Scientist: The target is a bacterial helix-turn-helix transcriptional regulator: MPPVNDSPPETVPLLDLSEVLDALSDETRRRILLRLMGADFCCSSFQDLGPKTRLTYHFARLQHSGLIRVTKSGRRRILSLRGEEVEDRFPGVLRSVLESMTDADAAPTREARPATEI
The starting nanobody, numbered sequentially along its chain, is: QVQLQQSGGGLVQAGGSLRLSCAASGRTSSIRSVGWFRQAPGKEREFVGGIDLKVGVTTYADSVRGRFTISRDDAKATVYLQMNSLKPEDTAVYYCATHLEFVYRLREENFDIWGQGTQVTVSS

Colleague: Every structure and effect here is computed, not measured.

Scientist: The first round changes the binder's valine 57 to glutamine in CDR2 and phenylalanine 102 to glutamate in CDR3. How does it rank against the start?

Colleague: Below it in predicted binding. Both replacements make hydrophobic positions polar, but neither design has a reliable pose, so contacts cannot explain the drop.

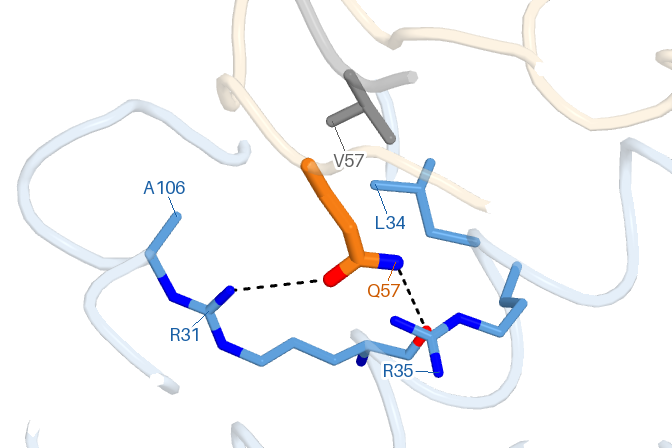
Valine 57 to glutamine near target Arg31, Leu34 and Arg35, with the old side chain gray, the new one orange and target residues blue. Here and below, any dashes link polar atoms that lie close in one sampled model; only those that persist from model to model count as bonds in the text.

Scientist: Which way does binding move with phenylalanine 102 to leucine and tyrosine 104 to phenylalanine, both in CDR3?

Colleague: Downward, in the prediction. One position loses its ring and the other its hydroxyl, and the placement stays uncertain.

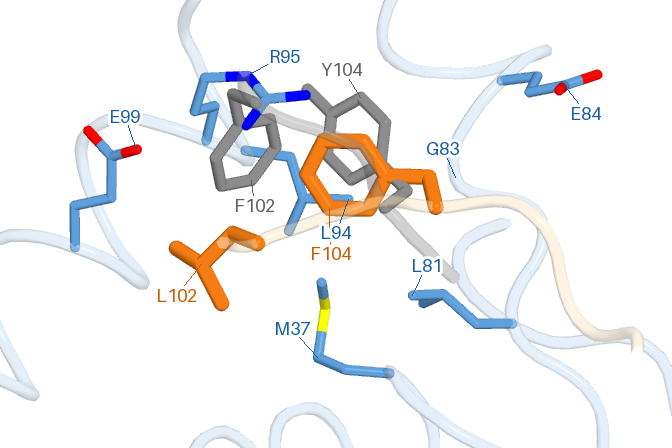
Phenylalanine 102 to leucine and tyrosine 104 to phenylalanine, with target Met37, Leu81 and Arg95.

Scientist: True or false: phenylalanine 102 to tyrosine with leucine 106 to lysine boosts affinity.

Colleague: False; predicted affinity falls. CDR3 gains a hydroxyl and a positive charge without settling on the target.

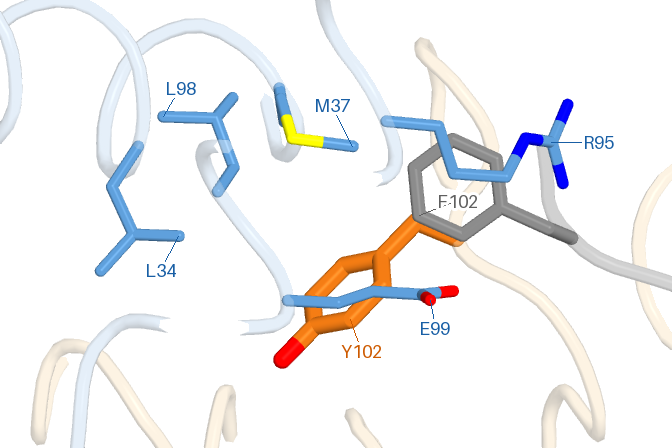
Phenylalanine 102 to tyrosine, with target Met37, Arg95 and Glu99.

Scientist: Does binding survive phenylalanine 102 to tyrosine with tyrosine 104 to asparagine intact?

Colleague: No, it is expected to weaken. Asparagine offers much less packing surface, though there is no dependable structure to test that explanation.

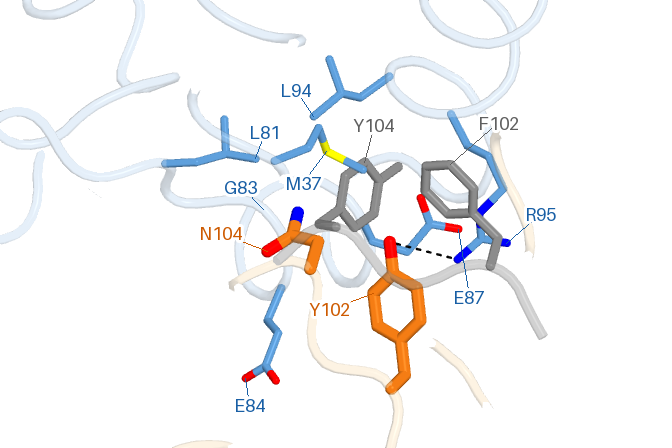
Phenylalanine 102 to tyrosine and tyrosine 104 to asparagine, with target Met37, Glu87 and Leu94.

Scientist: Do valine 55 to leucine, in CDR2, and tyrosine 104 to arginine do anything?

Colleague: Yes, they weaken modelled binding, again with no trustworthy contacts. The start remains the parent, the design each round builds on.

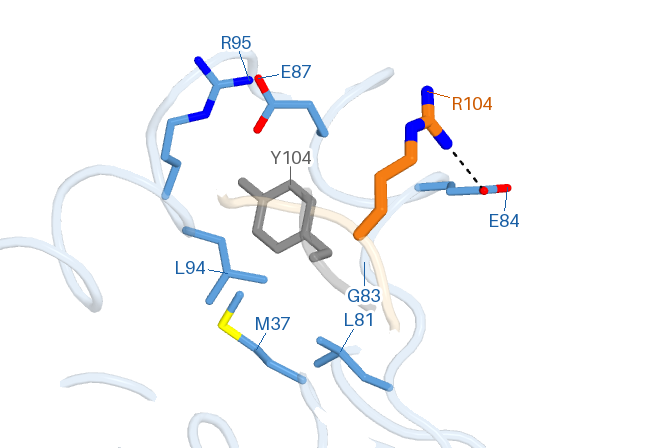
Tyrosine 104 to arginine, with target Leu81, Glu87 and Arg95.

Scientist: Gain, loss or no change from valine 55 to arginine and, in CDR3, leucine 100 to glutamate?

Colleague: A large predicted gain, and this becomes the parent. A well-defined pose appears, with the binder's Arg55 lying against target Glu99 and Met101. Its long, positive side chain plausibly suits that acidic neighborhood. The binder's Glu100 makes no lasting contact, but might influence the loop's shape, so the credit belongs to the pair.

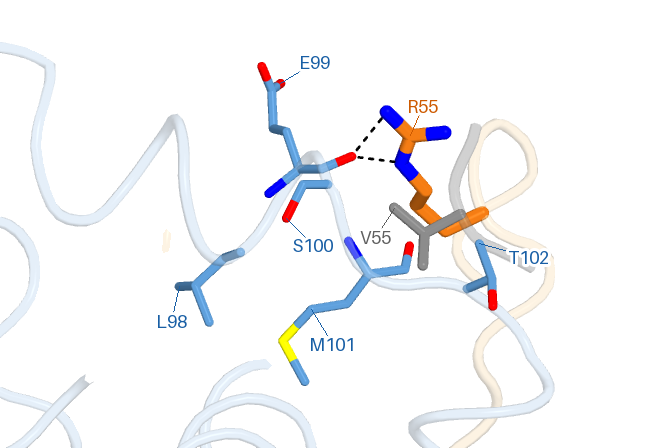
Valine 55 to arginine, with target Glu99, Ser100 and Met101.

Scientist: Where do lysine 54 to arginine in CDR2 and valine 103 to arginine in CDR3 place the design?

Colleague: Far below the parent in predicted binding. The binder's Lys54 only grazes target Glu99, and its Val103 only grazes target Met37, yet the variant has no reliable pose. Such light contacts don't explain the loss.

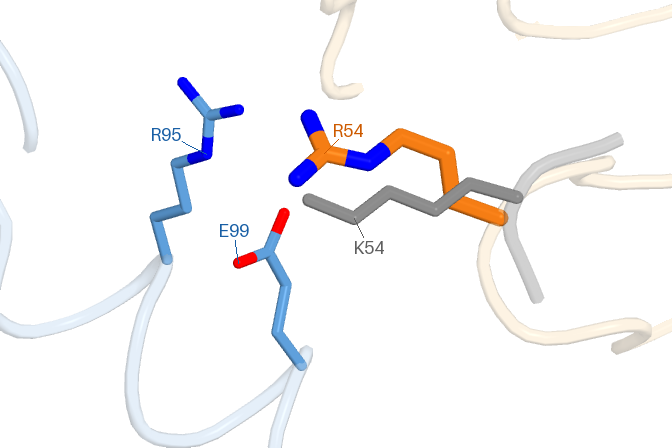
Lysine 54 to arginine, with target Arg95 and Glu99.

Scientist: Which direction does binding take with arginine 32 to lysine, in CDR1, and valine 103 to glycine?

Colleague: Sharply downward, as modelled, and the pose becomes uncertain. The parent's Arg32 forms a salt bridge with target Glu99, despite the like charge of target Arg95 nearby. Lysine keeps the charge but may lack the reach, while glycine could loosen CDR3.

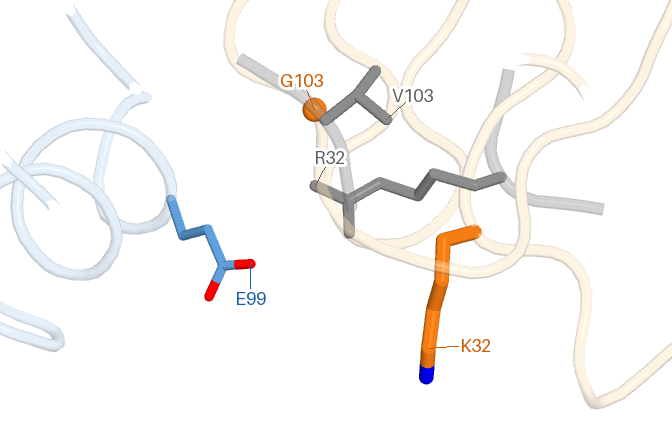
Arginine 32 to lysine and valine 103 to glycine, with target Glu99.

Scientist: True or false: tyrosine 104 to glutamate with arginine 107 to asparagine, both in CDR3, raises affinity.

Colleague: False; computed affinity drops steeply, and no clear pose remains. The parent's Tyr104 nestles among target Leu81, Gly83, Glu87, Leu94, Arg95 and Leu98, hydrogen bonding to Glu87 and the Arg95 backbone. Glutamate probably suits neither those leucines nor the acid. Asparagine also gives up the salt bridge from the binder's Arg107 to target Asp40.

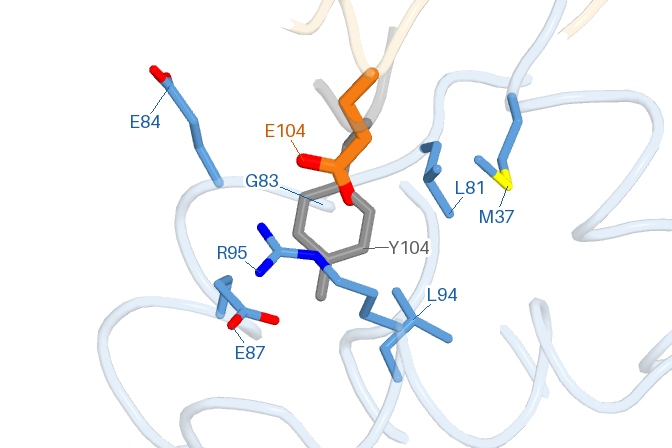
Tyrosine 104 to glutamate, with target Leu81, Glu87, Leu94 and Arg95.

Scientist: Does binding hold up under glycine 56 to arginine, in CDR2, and tyrosine 104 to histidine?

Colleague: No, it is predicted to weaken greatly, leaving the placement unclear. Histidine's smaller ring may not both fill the leucine-lined site and reach target Glu87. The binder's Gly56 just brushes target Asp103, and although arginine offers an opposite charge, the loop may need glycine's flexibility.

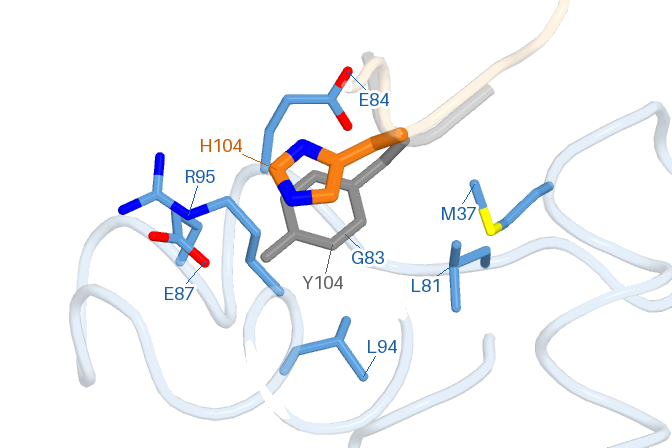
Tyrosine 104 to histidine, with target Leu81, Glu87 and Leu94.

Scientist: Does arginine 32 to histidine with lysine 54 to arginine change anything?

Colleague: Yes, predicted binding weakens, though a pose survives. The binder's His32 loses the salt bridge to target Glu99 and hardly meets target Arg95, while its Arg54 picks up a bridge to Glu99. Binder Thr59 also takes over from Asp62 against target Phe41. Moving the bridge apparently doesn't make up for what is lost.

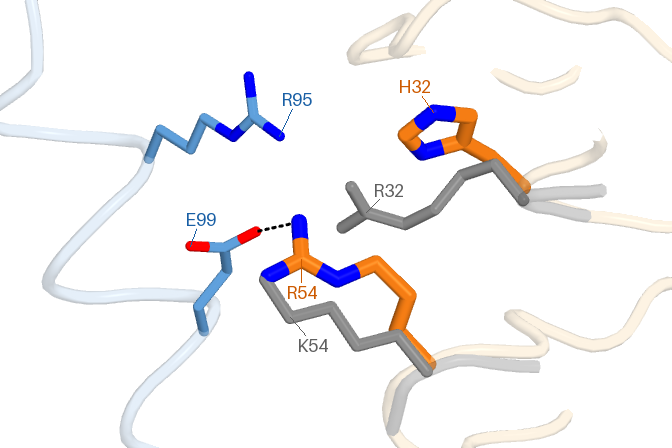
Arginine 32 to histidine and lysine 54 to arginine, with target Arg95 and Glu99.

Scientist: Gain, loss or no change from aspartate 52 to asparagine, in CDR2, and valine 103 to arginine?

Colleague: A large gain in the prediction, making this the parent. The binder's Asp52 has no steady partner, whereas Asn52 hydrogen bonds to target Glu99. An amide can donate that bond, and it probably relieves repulsion between the acids. The pose shifts: binder Lys54 now rests on target Glu99, Arg55 moves from there to target Ser100, and Val57 meets target Met101.

Like the valine before it, the binder's Arg103 only skims target Met37. It also featured in an earlier loss, which points toward Asn52, but neither replacement is tested alone.

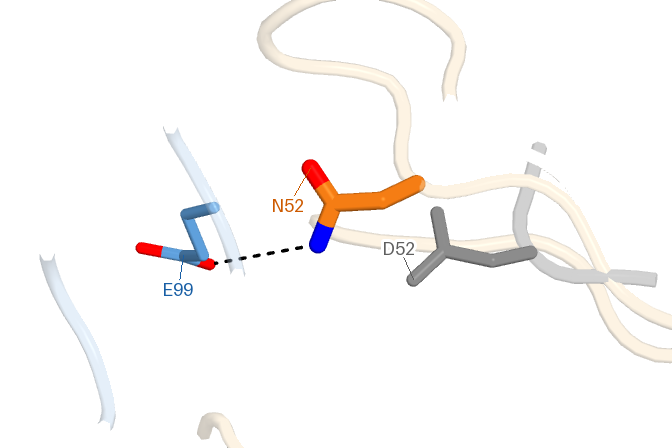
Aspartate 52 to asparagine, with target Glu99.

Scientist: How does threonine 59 to lysine, in CDR2, with phenylalanine 102 to leucine rank?

Colleague: Far below the parent in computed binding, with no dependable pose. The parent's Thr59 sits against target Leu34, and its Phe102 against target Met37, Arg95 and Glu99. Lysine brings charge to a hydrophobic contact, and leucine lacks the ring's broad face; either could be responsible.

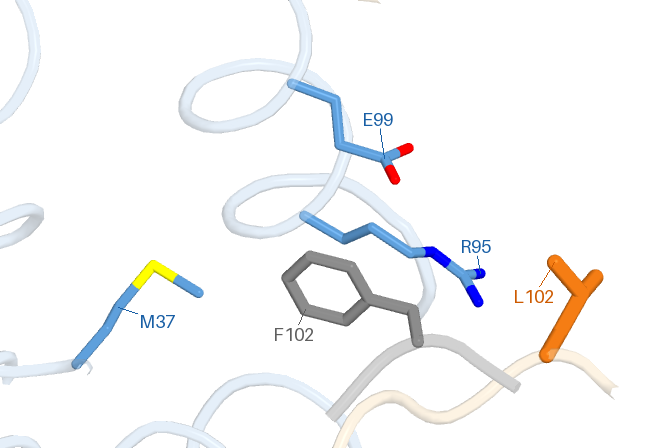
Phenylalanine 102 to leucine, laid onto the parent's pose, with target Met37, Arg95 and Glu99.

Scientist: Which way does binding go with valine 57 to isoleucine and threonine 58 to proline, both in CDR2?

Colleague: Steeply downward, by prediction. The binder's Ile57 stays against target Leu34 and Met101, trading Thr102 for Ala106. Its Pro58, lacking both a hydroxyl and a backbone NH, loses threonine's hydrogen bonds to target Asp103, a likely cost. The pose shifts too: binder Asn52 and Lys54 lose their hold on target Glu99, and Thr59 slides from target Leu34 to Arg35.

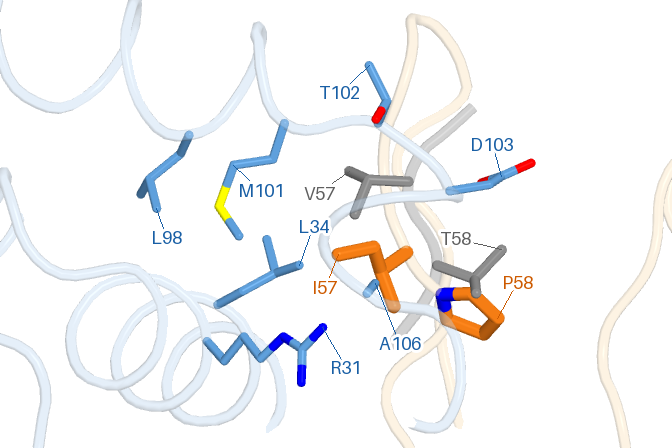
Valine 57 to isoleucine and threonine 58 to proline, with target Leu34, Met101 and Asp103.

Scientist: True or false: arginine 32 to isoleucine with phenylalanine 102 to tyrosine improves affinity.

Colleague: False; expected affinity falls a long way, and the pose is unresolved. Isoleucine cannot keep the salt bridge to target Glu99, and tyrosine's hydroxyl may fit poorly where the parent's Phe102 meets target Met37, Arg95 and Glu99.

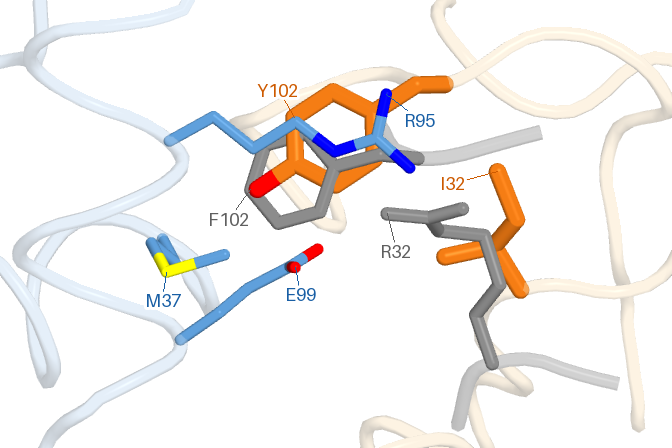
Arginine 32 to isoleucine and phenylalanine 102 to tyrosine, with target Met37, Arg95 and Glu99.

Scientist: Which design is best overall?

Colleague: The one carrying aspartate 52 to asparagine, valine 55 to arginine, leucine 100 to glutamate and valine 103 to arginine. It has a confidently modelled interface and is predicted to bind far better than the start: QVQLQQSGGGLVQAGGSLRLSCAASGRTSSIRSVGWFRQAPGKEREFVGGINLKRGVTTYADSVRGRFTISRDDAKATVYLQMNSLKPEDTAVYYCATHEEFRYRLREENFDIWGQGTQVTVSS

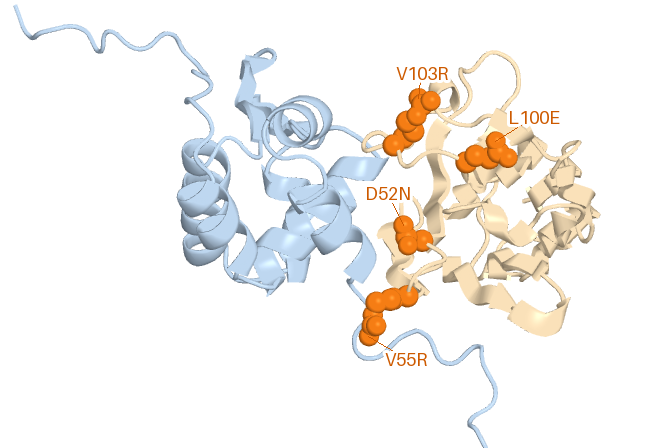
The final complex, with the target pale blue, the binder pale orange and side chains that differ from the start as orange spheres.

Scientist: What does this target want from a binder?

Colleague: The predictions favor positive or hydrogen-donating side chains around target Glu99, supplied by binder Arg32, Asn52 and Lys54, with Arg55 bonding to the target's Ser100 backbone. They favor aromatics in CDR3: Tyr104 among the target's leucines, bonded to its Glu87, and Phe102 against its Met37, where binder Leu106 also packs and pairs backbones. Compact binder Val57 and Thr59 cover target Leu34, while binder Thr58 hydrogen bonds to target Asp103 and binder Arg105 bridges to target Asp40.

Since replacements always come in pairs, individual blame is inferred. Still, the predictions argue against an acid at binder position 52, proline at 58, and replacing the binder's Arg32, Phe102 or Tyr104, even with similar residues.